A single glutamate on a helix of our target meets three residues of the starting nanobody at once. Around it lie leucines, phenylalanines and a few other charged side chains, mostly on helices too. The target is the ISH1 transposase from Natrinema, possibly just one domain of it.

Here is the target sequence: MGRLRNLAQTFHEFATNHVEEPNAVADGDDRYAKSTKIALLLLKEEVNKPLRQFEDYLNEMPGILDVFRVKKSPGYTSFSVWDSEFSMQELRRLLC

And here is the starting nanobody: QVQLQESGGGLVQAGGSLRLSCAASGRTFLISSMGWFRQAPGKEREFVAAISWSGGNIKYVDSVKGRFTISRDNSKNTVYLEMNSLKPEDTAVYYCGALLLDKDVSPDASAYNHWGQGTQVTVSS

Computed backbone of the complex, before any changes:
Amino acid sequence: MGRLRNLAQTFHEFATNHVEEPNAVADGDDRYAKSTKIALLLLKEEVNKPLRQFEDYLNEMPGILDVFRVKKSPGYTSFSVWDSEFSMQELRRLLC
Amino acid sequence: QVQLQESGGGLVQAGGSLRLSCAASGRTFLISSMGWFRQAPGKEREFVAAISWSGGNIKYVDSVKGRFTISRDNSKNTVYLEMNSLKPEDTAVYYCGALLLDKDVSPDASAYNHWGQGTQVTVSS
């Protein structure tokens, strides 16, 4: 539990510090900053659960939800969209 | 989870060269510092070299400085260890490790989050 929360904080701080937010954030899930999406996607990969199970997993962990300042996990379909949005190629571009 | 697979080990005569590769999968590779460690039978895993996620910070153990070179190619999700002027005391199983912290390299094996299965390097005299 503590180790996973520490990873969530680390990923969120990293994404916040290294991923530039454009002046306008206008896509299909505008309520999430790009850094938050990337950090959650990295956390999903480290936890290594199917998307629906990951959503349920996060909803049982208020300490991790607090890291991202959300009341509940994004829906599993958001993670599916983010998987396509933040491919390895796109992440390499953003982290340059 | 990042998964790591080492390759390129083998048998080589003293003075020879080998190039080890560590192929990684997963997005977390891009935010991982990567390390090479080695372990001879009956000994603890020993630090060899590490490289930060950006490639801007590199560290070697003193016994390999000038002989080994660590590098990474993020477009191939791969870290390399070029080993030259090999000595019998370099004989070990070489492991690739990933550390999910973005700026520092660590010589401490306990800091690393994920490990490959290792590749054997044997240097004969």

Every structure and binding change I describe is computed, and none is measured. Numbering runs sequentially along each chain, without an antibody scheme.

That glutamate is the target's Glu45, and the binder meets it with Gln1 of the framework and Arg27 and Thr28 of CDR1, the first of three binding loops. We compare each mutant with the working design, meaning the best one so far.

We begin with W53L and D102L. The binder's Trp53, in CDR2, rests against the target's Phe14 and His18, and its Asp102, in CDR3, also touches Phe14. This mutant's predicted affinity sinks below that of the working design. No reliable bound structure emerges. Losing the broad tryptophan ring may matter, but we cannot separate the two mutations.

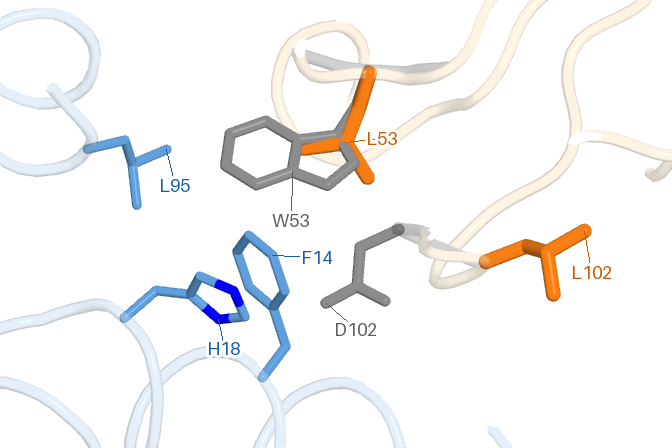
W53L and D102L are laid onto the earlier pose near target Phe14, His18 and Leu95, with old side chains gray, new ones orange and target residues blue. The close-ups each come from a single predicted structure, whose polar contacts are dashed; a bond that most other predictions lack is treated as absent in the text.

Next, L100P replaces a CDR3 leucine that lies against the target's Glu46. In this binder, it is a predicted setback for binding, and the pose is uncertain. Proline has less reach than leucine and restricts the backbone, and either could be the trouble.

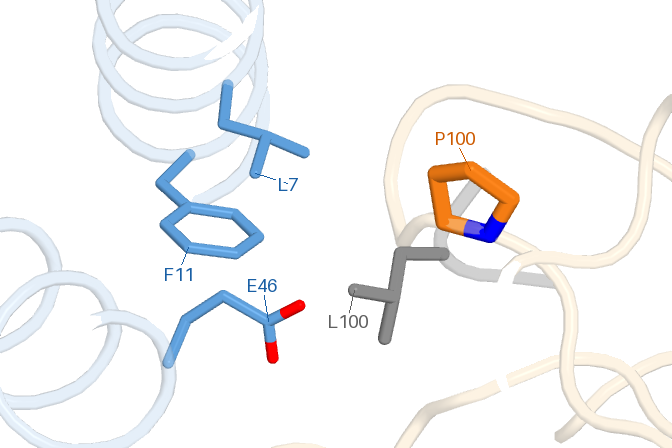
L100P is overlaid on the earlier pose beside target Leu7, Phe11 and Glu46.

Now to CDR1, with G26Y and T28A. Gly26 only grazes the target's Glu45 and Met88, while Thr28 touches target Leu42 and hydrogen-bonds to Glu45 through both backbone and side chain. The pair gives a large loss in predicted affinity, with no dependable pose. Alanine lacks threonine's hydroxyl, and tyrosine may not fit where glycine does.

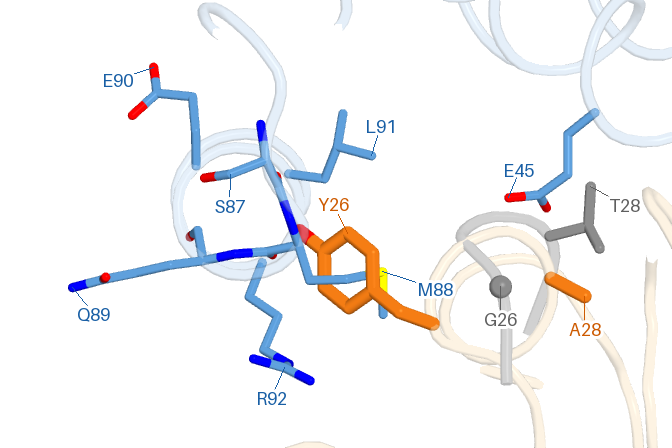
G26Y and T28A are placed on the earlier pose, with target Glu45 and the stretch from Ser87 to Arg92.

What about D102F alone, which swaps the CDR3 aspartate beside target Phe14 for an aromatic ring? Against the target, this mutant is predicted to perform far worse than the working design. Two phenyl rings can pack well together, but here no convincing complex forms, perhaps because the new ring is too bulky.

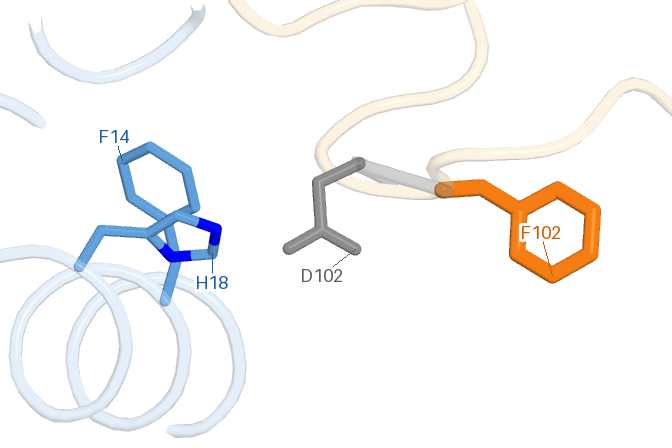
D102F is shown with target Phe14 and His18.

T28F puts the same ring in CDR1, replacing the threonine that contacts target Leu42 and Glu45. Here, modelled binding goes down sharply, and the binder has no settled placement. A plausible reading is that it loses a hydrogen bond and crowds the helix at the same time.

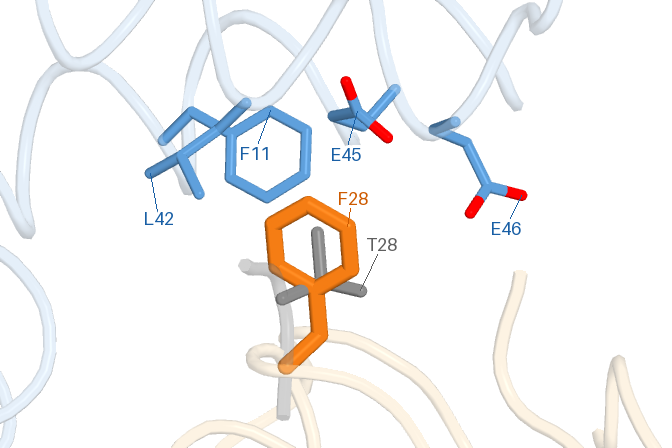
T28F appears among target Phe11, Leu42, Glu45 and Glu46.

I31W and W53I exchange two side chains. The binder's Ile31, in CDR1, sits against target Phe11 and Phe14, and its Trp53 against Phe14 and His18. The short version is that we expect much worse binding. There is no trustworthy pose to inspect, but the composition is unchanged, which suggests that where the bulk sits matters.

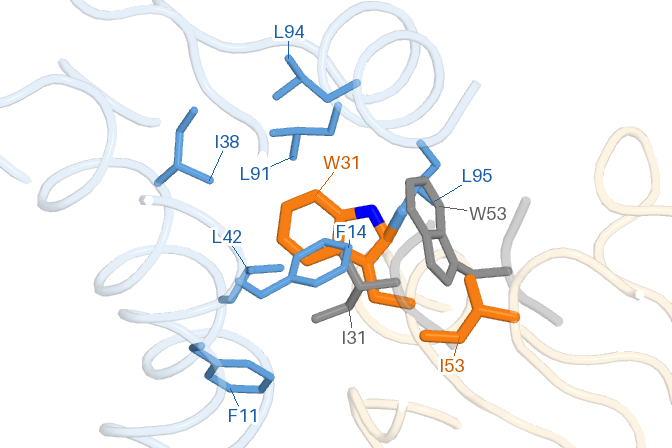
I31W and W53I are drawn with target residues including Phe11, Phe14, Leu42 and Leu95.

T28V and D102E come next, changing the binder's threonine at target Leu42 and Glu45 and its aspartate at target Phe14. Computed affinity falls below that of the working design, and the pose is unresolved. Valine keeps threonine's shape without its hydroxyl, so the lost hydrogen bond is a suspect, although the longer glutamate could also contribute.

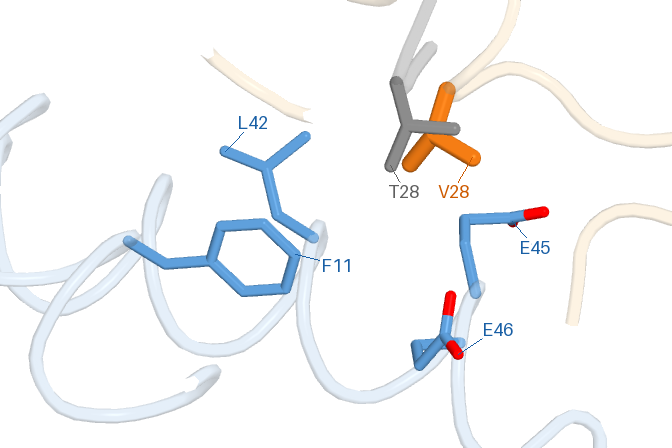
T28V is seen beside target Phe11, Leu42, Glu45 and Glu46.

G26H and K103H introduce two histidines. The binder's Gly26 brushes target Glu45 and Met88, and its Lys103, in CDR3, has no lasting contact. Together they are a major setback for predicted binding. Without a reliable structure, I can only suggest that CDR1 needs glycine's small size or backbone freedom.

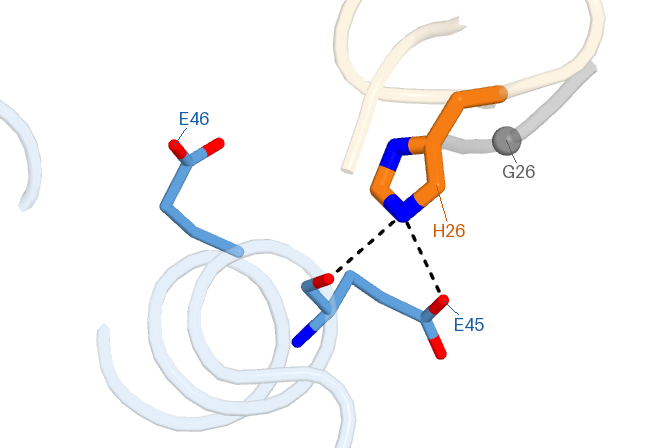
G26H is shown near target Glu45 and Glu46.

R27K changes a well-connected CDR1 residue. Arg27 forms a salt bridge with target Asp83, hydrogen-bonds to the backbones of Asp83 and Phe86, and lies along Glu45, Met88 and Leu91. Its own backbone bonds to Glu45. The mutation brings a gain in predicted affinity, so this mutant becomes the working design. Lys27 keeps those polar links and the packing against Met88 and Leu91, while packing against Glu45 passes to the binder's Thr28. The slimmer lysine may deliver the same charge while letting the loop settle better.

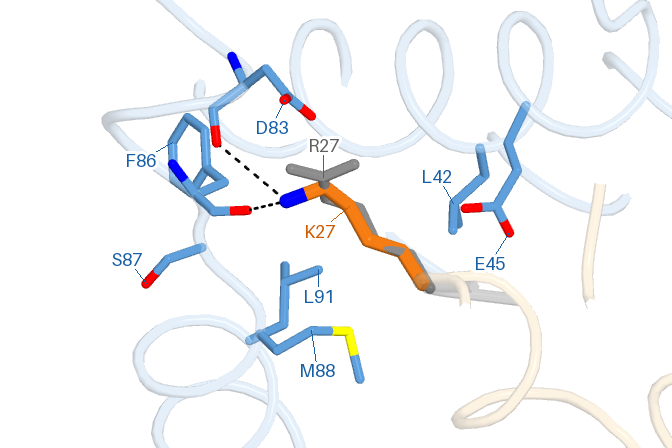
R27K is surrounded by target residues including Glu45, Asp83, Phe86, Met88 and Leu91.

With Lys27 in place, we try T28E and D102R. The binder's Thr28 now touches target Leu42 and hydrogen-bonds to both Glu45 and Glu46, while its Asp102 just skims target Thr10. In the prediction, this mutant performs far worse than the working design and finds no clear pose. A glutamate facing two others is probably repelled, though the arginine may share the blame.

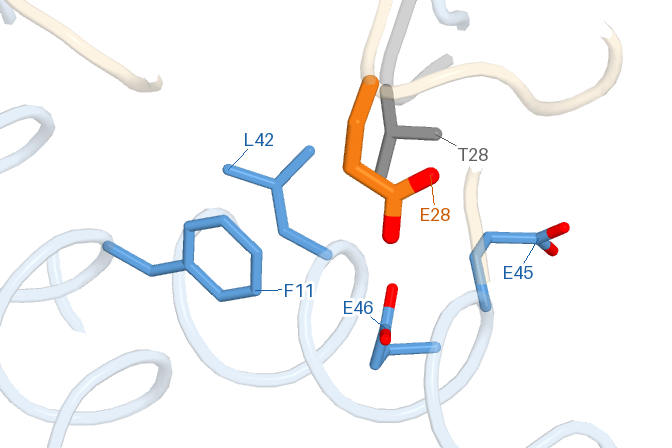
T28E is drawn with target Phe11, Leu42, Glu45 and Glu46.

L100N replaces the CDR3 leucine next to target Glu46 with a polar residue of similar size. Predicted binding goes down steeply, leaving no firm pose. The target's Leu7 and Phe11 are close by, and an amide probably suits that greasy neighborhood poorly.

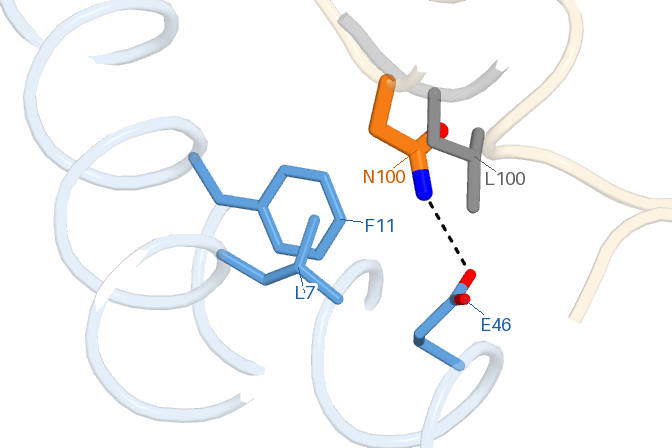
L100N appears with target Leu7, Phe11 and Glu46.

Staying in CDR3, consider L101I and D102P. Leu101 makes no consistent contact, and Asp102 only skims the target's Thr10. In short, we expect much better binding, and both mutations join the working design. Ile101 still has no regular partner, but Pro102 rests on target Phe14. Elsewhere, the binder's Gln1 gains a hydrogen bond to the backbone of target Glu46, its Lys27 reaches target Ser87, and its Ile31 reaches target Leu42, while its Leu30 lets go of target Leu95. Proline may stiffen the loop in a useful shape, although this pair does not tell us how to divide the credit.

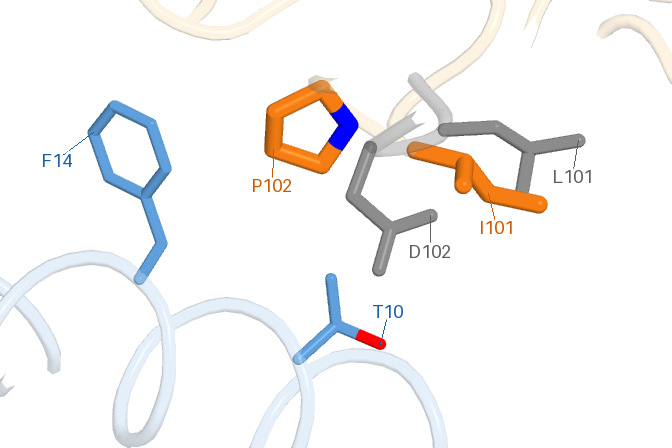
L101I and D102P are shown with target Thr10 and Phe14.

Back in CDR1, we have G26S and L30R. Gly26 lightly touches target Glu45 and Met88, and Leu30 nestles against target Met88, Leu91 and Arg92. Predicted affinity sinks far below that of the working design, with no credible pose. Arginine would bring charge into a largely hydrophobic patch beside another arginine, and losing the glycine may add to the cost.

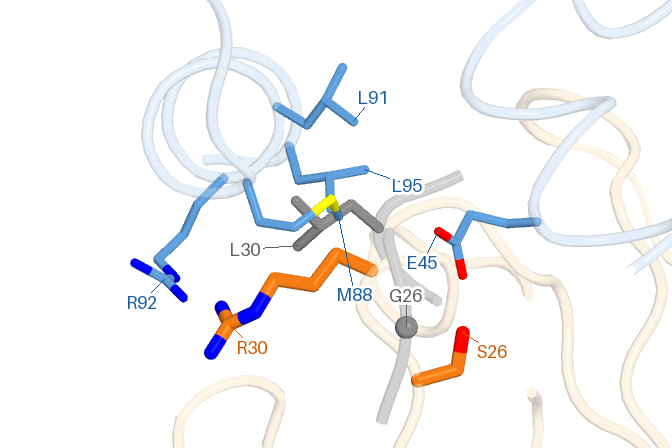
G26S and L30R are seen with target Glu45, Met88, Leu91, Arg92 and Leu95.

P102V trades the binder's proline, which lies on target Phe14, for another small hydrophobic residue. It is a large setback for modelled binding. Val102 holds no stable contact, the binder's Leu100 comes away from target Leu7 and Phe11, and its His114 stops packing against target Glu46. These wider losses suggest that proline helps position the rest of CDR3.

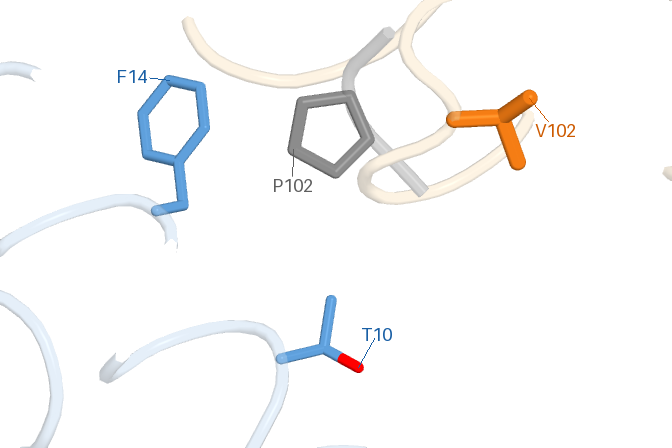
P102V is drawn beside target Thr10 and Phe14.

P102M replaces that same proline at target Phe14 with a long, flexible side chain. The result is a loss in predicted affinity. Met102 reaches both Thr10 and Phe14 on the target, yet the binder's Leu100 loses target Phe11, and its His114 again loses its packing against Glu46. Local contact apparently cannot make up for proline's effect on the loop.

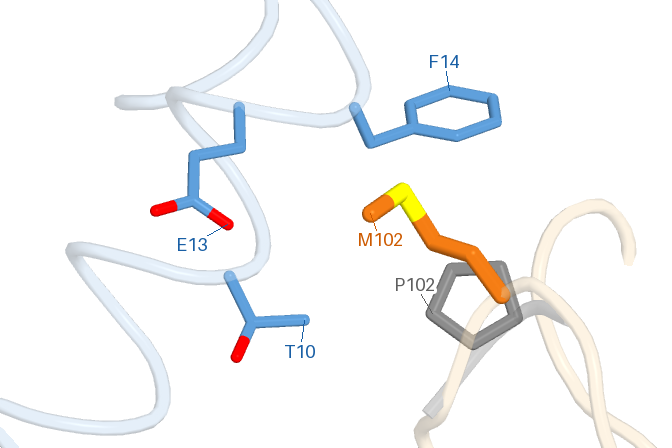
P102M appears alongside target Thr10, Glu13 and Phe14.

Now take T28D with L100Q. The binder's Thr28 touches target Leu42 and bonds to Glu45, and its Leu100 lies against target Leu7, Phe11 and Glu46. This mutant is computed to perform far worse than the working design, and its placement is uncertain. An acid beside Glu45 and an amide on a hydrophobic surface are both plausible causes.

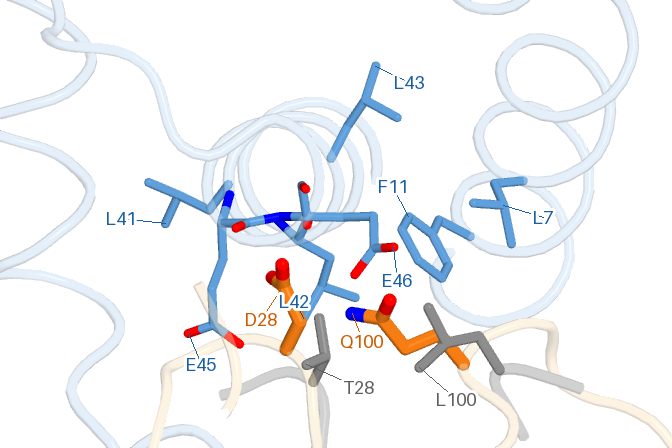
T28D and L100Q are laid onto the earlier pose, near target residues including Leu7, Phe11, Leu42, Glu45 and Glu46.

K103R changes a CDR3 lysine that barely reaches the target's His18. Predicted binding stays about where it is, so the working design keeps its lysine. Arg103 makes no persistent contact, which probably explains why one positive side chain serves as well as the other.

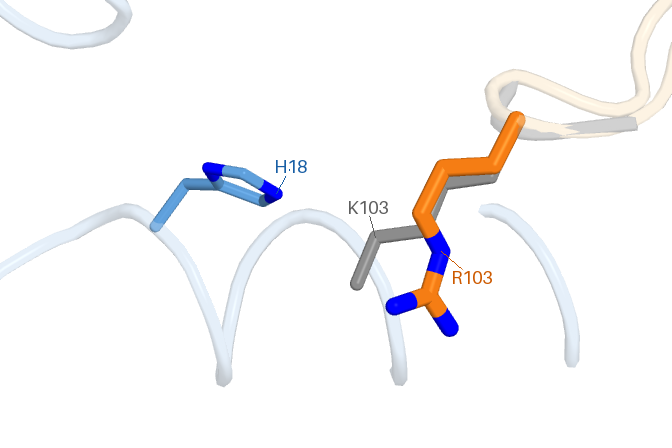
K103R is shown with target His18.

The best design overall therefore carries R27K, L101I and D102P. It has a confidently modelled interface and is predicted to bind far better than the starting nanobody.

Here is its sequence: QVQLQESGGGLVQAGGSLRLSCAASGKTFLISSMGWFRQAPGKEREFVAAISWSGGNIKYVDSVKGRFTISRDNSKNTVYLEMNSLKPEDTAVYYCGALLIPKDVSPDASAYNHWGQGTQVTVSS

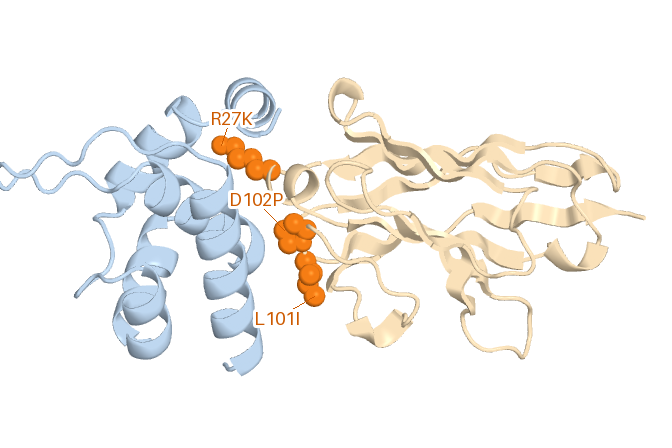
The final complex has the target in pale blue and the binder in pale orange, with side chains that differ from the start as orange spheres.

So what does this target want? The predictions favor a CDR1 fitted closely around the target's Glu45, with a lysine at binder position 27 reaching target Asp83 and a threonine at 28 offering a hydroxyl on a small side chain. The binder's Gln1 and His114 add hydrogen bonds around target Glu45 and Glu46, and its Asn74 and Asn77 bond to target Arg92, though no mutant tests these four.

Around those polar links, the predictions favor hydrophobic cover: the binder's Leu30 on target Met88 and Leu91, its Ile31 and Trp53 around target Phe14, and its Leu100 on target Leu7 and Phe11. Of these, only Leu100 is tested alone. At binder position 102 they favor proline, which touches Phe14 and seems to hold CDR3 in shape.

In the binder, they argue against bulk, negative charge or a missing hydroxyl at 28, against amides or proline at 100, and against treating any hydrophobic residue as a substitute for Pro102. More tentatively, since it only ever changes in pairs, they also favor leaving Gly26 alone.